Student: The target is 50S ribosomal protein L29 from Thermococcaceae: MELDLLLKRLTVVRRRKEALLLEEARLARMMKQKKLKNASLMRIVKREKEMVLREEARIVRFLRQVKA

The starting binder is this nanobody: EVQLVESGGGVVQPGGSLRLSCAASGFTLSDNSMYWYRQAAGIERELIASITVLGATNYVDSVKGRFTISRDNSENTMYLQMNSLRAEDTGLYYCAKVNPDAPPDDPDDDDDDYVWGQGTLVTVSS

In silico complex, binder last:
Amino acid sequence: MELDLLLKRLTVVRRRKEALLLEEARLARMMKQKKLKNASLMRIVKREKEMVLREEARIVRFLRQVKA
Amino acid sequence: EVQLVESGGGVVQPGGSLRLSCAASGFTLSDNSMYWYRQAAGIERELIASITVLGATNYVDSVKGRFTISRDNSENTMYLQMNSLRAEDTGLYYCAKVNPDAPPDDPDDDDDDYVWGQGTLVTVSS
């Protein structure tokens, strides 16, 4: 994969990571306030957060190897 | 500016179908989880469907199998296909997303947690 494409992918992945972290925090608050009773939605958001975190880590690890 | 505009509401007979649209501007729709809420008269807004950043969908039991959430990233638009409509589906339908500018922990300012559209009215009547 070309370096330029990988850097663009990292930007997208980081933007999605921040959106999922914010969503997780908002959903957790709504569930504590009993405004939301949908545990399956929270489980999906947490799984997606973990997937995006793993993808970020893979990209960052590869970028460090190329610069070395 | 972030904006959401719903459309496609109307009057339909029981058993009928409608497709609602939520046009987004000021942000990339596919980088955000998106939500459909509805509000019947005298009742709190109810979350009915969602589509996550990675595209997973979730529905409340009362609409599961009848409603389908989807999105068209090239049009920056989310949809709600509503089939087999019932009288209890009558209400204002809103699309929403998390407000990125809201304070993360402000218990007195619940309306700032989301960016809401203006709503589109769905009436199911014989």

Where do they meet?

Tutor: On a mostly helical target surface, where hydrophobic Leu20, Leu41 and Val45 lie among charged residues such as Arg15, Glu23, Arg26 and Glu48. All three nanobody loops, CDR1 to CDR3, take part; numbering is sequential rather than by an antibody scheme. The structures and binding changes are all computed predictions, not measurements.

Student: The first candidate is Leu54Phe in CDR2. The leucine lies against the target's Glu48, Met51 and Val52, with a backbone hydrogen bond to Glu48. What happens?

Tutor: Predicted affinity is essentially unchanged. Phenylalanine keeps the same contacts, so its extra bulk seems to add little. The starting sequence remains the working design.

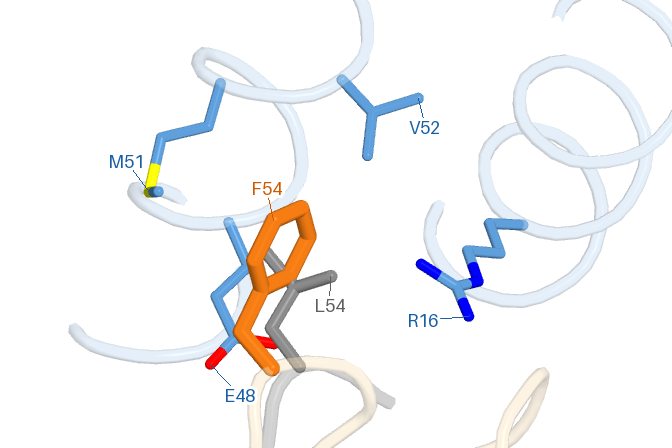
Leu54Phe, with the old side chain in gray, the new in orange, and target residues Arg16, Glu48, Met51 and Val52 in blue. Here and below, any dashes link polar atoms that lie close in one sampled model; the text follows the consensus of the predictions, so the two can differ.

Student: What about Val98Pro in CDR3, where valine touches the target's Leu22, Glu23 and Arg26?

Tutor: Computed binding goes down, so the replacement is dropped. Proline reaches only Arg26, and the lost packing probably explains the cost in this setting.

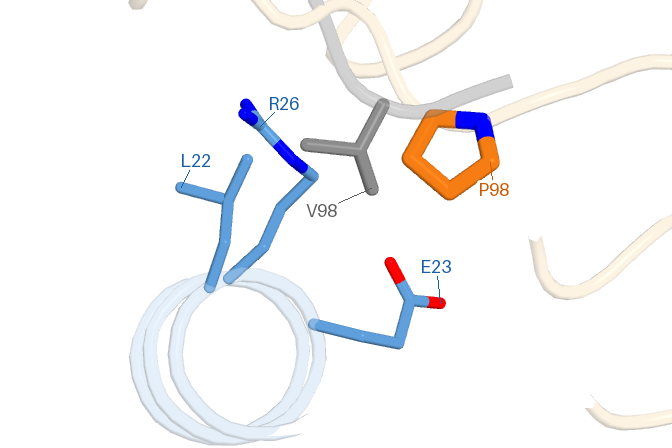
Val98Pro beside target residues Leu22, Glu23 and Arg26.

Student: Pro107 in CDR3 has no stable contact with the target. How does Pro107Asp fare?

Tutor: It comes out behind in the prediction, and proline stays. The candidate cannot be placed reliably, so contacts offer no explanation.

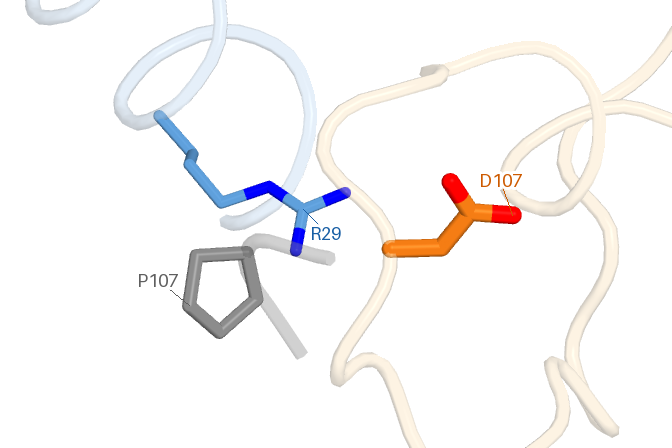
Pro107Asp, laid onto the earlier design's pose, near target Arg29.

Student: In CDR1, Ser33 hydrogen-bonds to the target's Glu23. What does Ser33Phe do?

Tutor: The modelled interface improves, and this becomes the working design. The ring rests against target Ala19, Leu20, Glu23 and Val45, and covering that largely hydrophobic patch plausibly outweighs the lost hydrogen bond. Elsewhere, the binder gains packing against target Leu41 and Lys35 while losing some against Leu22 and Met30.

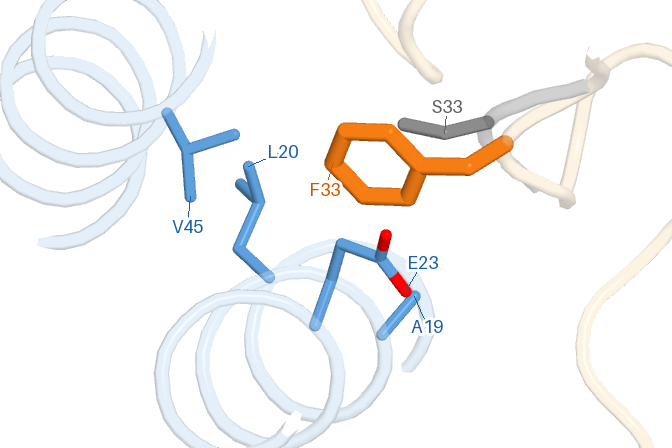
Ser33Phe among target residues Ala19, Leu20, Glu23 and Val45.

Student: And Val53Phe in CDR2, where valine sits against target Arg16 and Leu20?

Tutor: Predicted affinity decreases sharply, so valine stays. No dependable pose emerges; the ring may be too large for the space, but that is a guess.

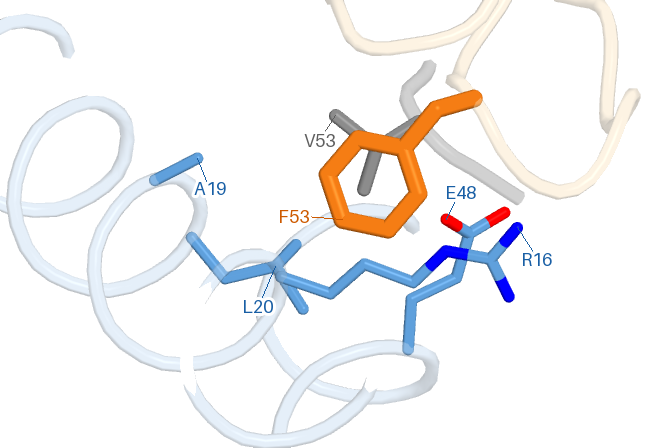
Val53Phe with target residues Arg16, Ala19, Leu20 and Glu48.

Student: The next candidate combines Asp31Glu in CDR1 with Ser50Gly in CDR2. The aspartate touches target Arg15, and the serine touches target Leu41.

Tutor: Computed binding goes up, and both replacements join the working design. Glu31 forms a salt bridge with Arg15, perhaps helped by its longer reach, while Gly50 makes no lasting contact. CDR3 also gains contacts, including a salt bridge from Asp110 to target Arg29. Neither replacement can take the credit alone.

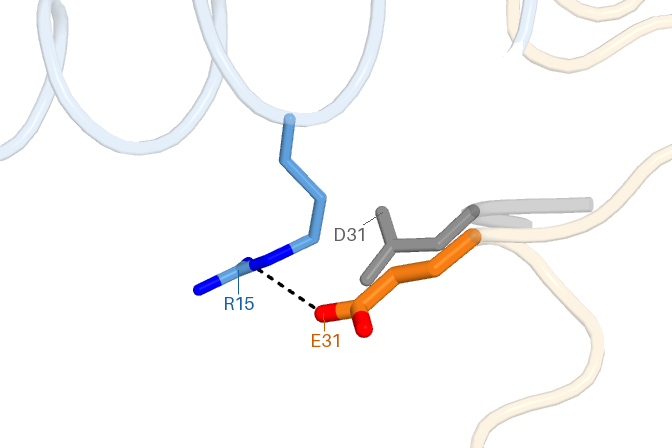
Asp31Glu next to target Arg15.

Student: Asn58 in CDR2 hydrogen-bonds to target Asn38 and leans on Leu41. What follows from Asn58Asp?

Tutor: The modelled interface deteriorates greatly, and asparagine is retained. The new pose is uncertain. Aspartate has a similar shape but adds a charge and cannot donate a side-chain hydrogen bond, either of which might matter.

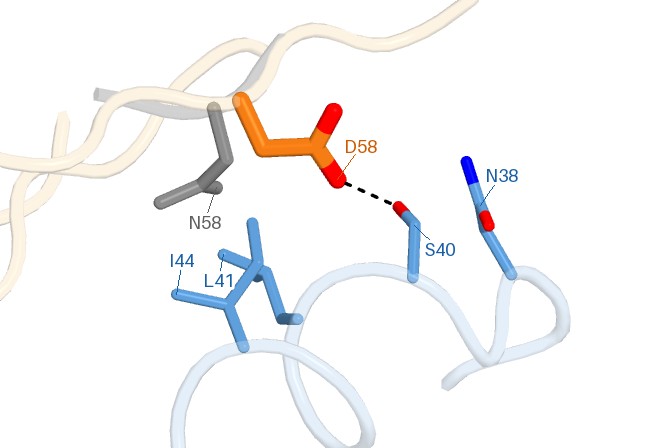
Asn58Asp with target residues Asn38, Ser40, Leu41 and Ile44.

Student: Val98Pro comes up again, with the valine now only grazing target Glu23 and Arg26. What is the result?

Tutor: It comes out ahead in the prediction and enters the working design. Proline packs against both residues. The binder's Asp113 gains a backbone hydrogen bond to Arg26 and its Tyr114 regains target Met30, although the Asp110 bridge to Arg29 disappears. The intervening replacements probably shift how CDR3 sits, so a rigid proline now fits where it previously cost contacts.

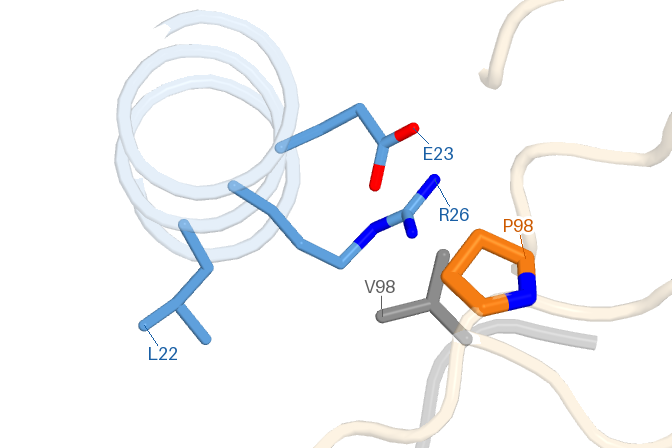
Val98Pro with target residues Leu22, Glu23 and Arg26.

Student: The binder's Val53 now contacts target Ala19 and Leu20. How about Val53Trp?

Tutor: Computed binding goes down steeply, and valine stays. Tryptophan touches Arg16 and Ala19 but misses Leu20, and the binder's neighboring Leu54 loses target Arg16 and Val52. Together with the phenylalanine result, this suggests too little room for an aromatic ring.

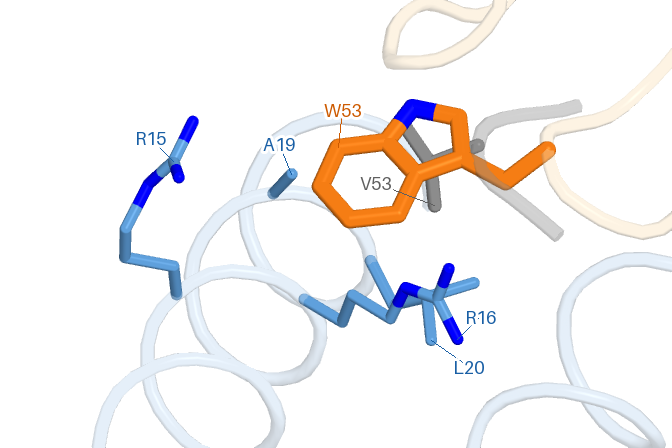
Val53Trp near target residues Arg15, Arg16, Ala19 and Leu20.

Student: Tyr35 in CDR1 hydrogen-bonds to target Glu23 and packs against it and Leu41. What does Tyr35Lys give?

Tutor: A large decrease in predicted affinity, so tyrosine is kept. Lysine makes a salt bridge with Glu23 but loses the packing. The charge pair apparently cannot replace a ring that both fills space and positions a hydrogen bond.

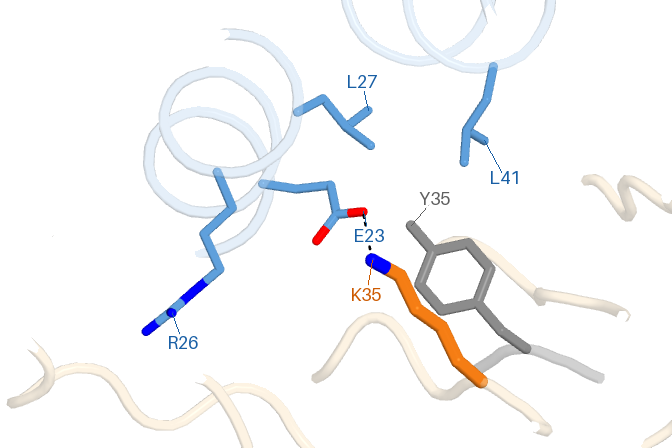
Tyr35Lys with target residues Glu23, Arg26, Leu27 and Leu41.

Student: Next come Phe33Ser and, in CDR3, Asp113Phe. The existing ring covers target Leu20, Glu23 and Val45; the aspartate has its backbone bond to target Arg26 and a salt bridge with Lys35.

Tutor: The pair comes out far behind in the prediction and is dropped. Ser33 touches only Glu23. Phe113 keeps the backbone bond and lies against target Arg26 and Arg29, but lacks the salt bridge. Uncovering the hydrophobic patch likely contributes, given the earlier Ser33Phe result, though the two effects cannot be separated.

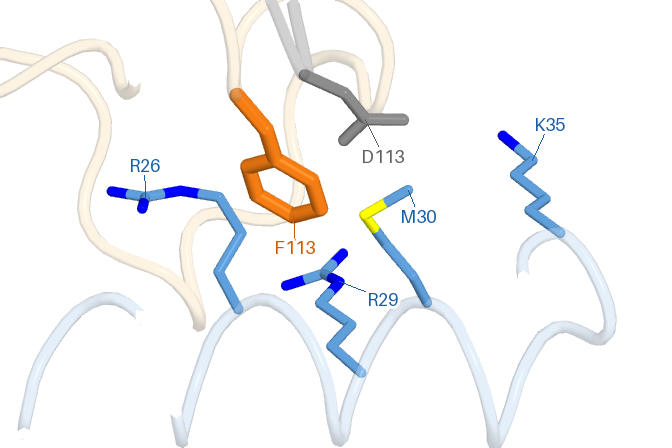
Asp113Phe with target residues Arg26, Arg29, Met30 and Lys35.

Student: What about Leu54Ile? The leucine currently spans target Arg16, Glu48 and Val52.

Tutor: The modelled interface deteriorates, so leucine remains. Isoleucine retains only Glu48, suggesting that branching closer to the backbone suits this surface less well.

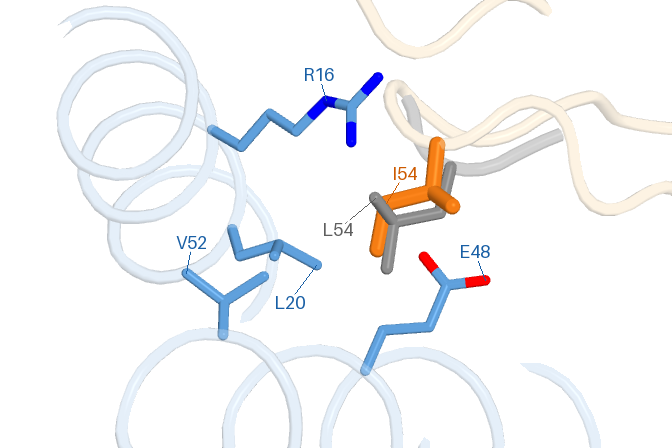
Leu54Ile beside target residues Arg16, Leu20, Glu48 and Val52.

Student: Another candidate changes that same leucine, pairing Leu54Phe with Tyr114Trp in CDR3. The tyrosine hydrogen-bonds to target Arg26 and rests on it and Met30.

Tutor: Predicted affinity decreases greatly, and neither is adopted. Phe54 touches target Arg16, Leu20, Glu48 and Met51, while Trp114 keeps the packing without the hydrogen bond. The missing hydroxyl is a suspect, but Leu54Phe is neutral alone only on the starting design, so it may share the blame here.

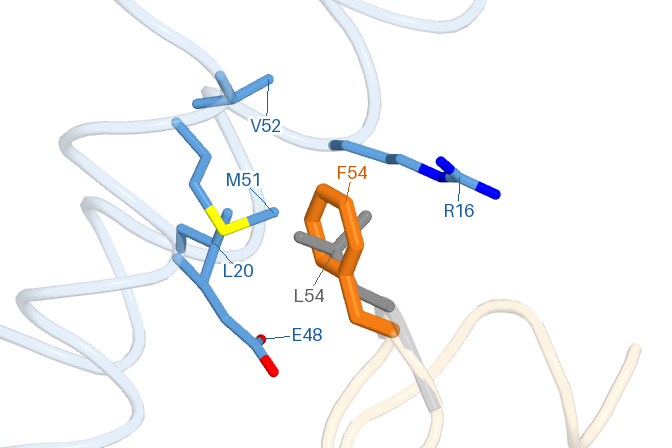
Leu54Phe among target residues Arg16, Leu20, Glu48, Met51 and Val52.

Student: And Asp113Glu, at the aspartate that bonds to target Arg26 and Lys35?

Tutor: Computed binding holds about level, and aspartate stays. Glutamate keeps the backbone bond, touches target Met30, and forms salt bridges with Arg26 and Arg29 instead of Lys35. This looks like an even trade between positive partners.

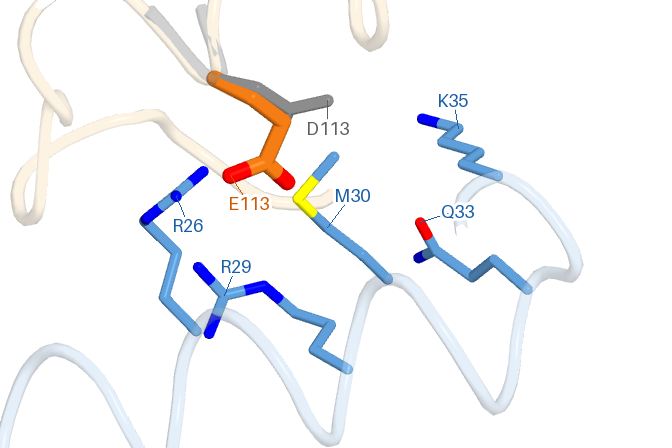
Asp113Glu with target residues Arg26, Arg29, Met30, Gln33 and Lys35.

Student: The binder's Pro98 sits against target Glu23 and Arg26. What happens with Pro98Glu?

Tutor: Computed binding goes down, so proline is kept. Glutamate hardly reaches either residue, although the binder's Asn99 gains a backbone hydrogen bond to Arg26. Looser packing, or repulsion from Glu23, could be responsible.

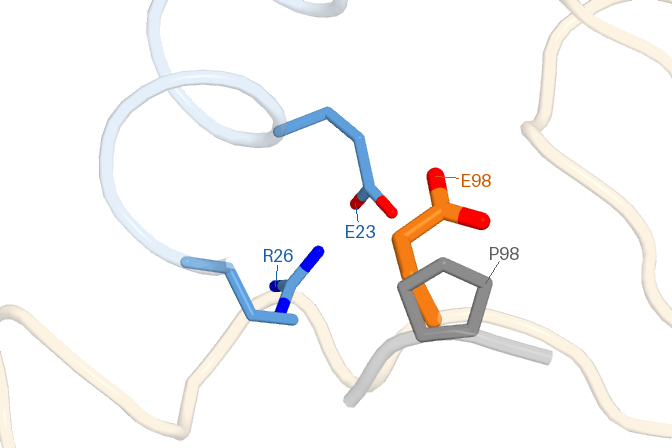
Pro98Glu near target residues Glu23 and Arg26.

Student: How do Pro107Lys and Asp110Thr fare together in CDR3? The proline just brushes target Gln33 and Lys35, while the aspartate packs against Lys35 and forms a salt bridge with it.

Tutor: Predicted affinity is about the same, and the working design stands. Lys107 skims Lys35, Thr110 keeps the packing, and the binder's Asp109 adds a backbone hydrogen bond to that lysine, possibly offsetting the lost salt bridge.

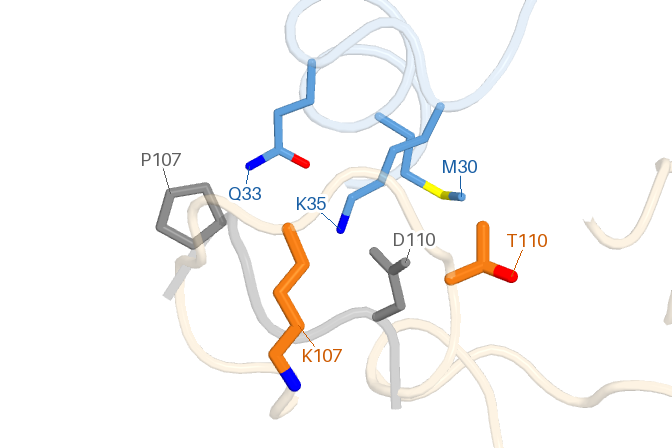
Asp110Thr and Pro107Lys with target residues Met30, Gln33 and Lys35.

Student: Which design is best overall?

Tutor: The one carrying Asp31Glu, Ser33Phe, Ser50Gly and Val98Pro. It comes out far ahead of the start in the prediction, with a confidently modelled interface: EVQLVESGGGVVQPGGSLRLSCAASGFTLSENFMYWYRQAAGIERELIAGITVLGATNYVDSVKGRFTISRDNSENTMYLQMNSLRAEDTGLYYCAKPNPDAPPDDPDDDDDDYVWGQGTLVTVSS

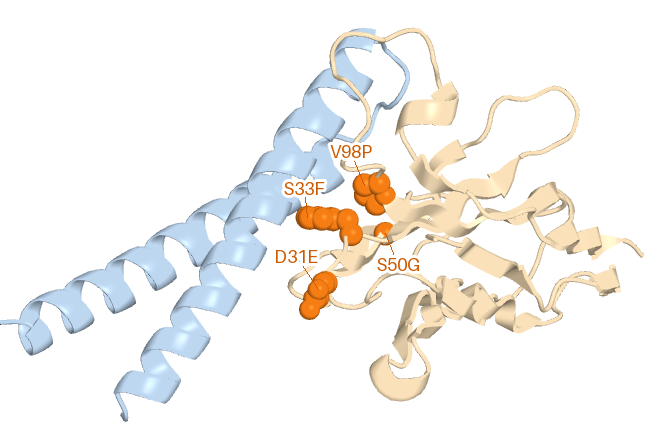
The final complex, with the target in pale blue, the binder in pale orange, and side chains that differ from the start as orange spheres.

Student: So what does this target want from a binder?

Tutor: The predictions favor an aromatic center, with Phe33 over target Leu20 and Val45, and Tyr35 bonding to target Glu23 while covering Leu41. In CDR2 they favor a compact valine at 53, leucine at 54 and a neutral amide at 58. Around these, Glu31 pairs with target Arg15, Tyr114 engages target Arg26 and Met30, and either acidic residue serves at 113. Proline at 98 helps once the other three replacements are present, but not on the starting design.

They disfavor large rings at binder position 53, isoleucine at 54, and the charges tried at 35, 58 and 98. Even on this highly charged target, a new salt bridge is not expected to be worth giving up close packing.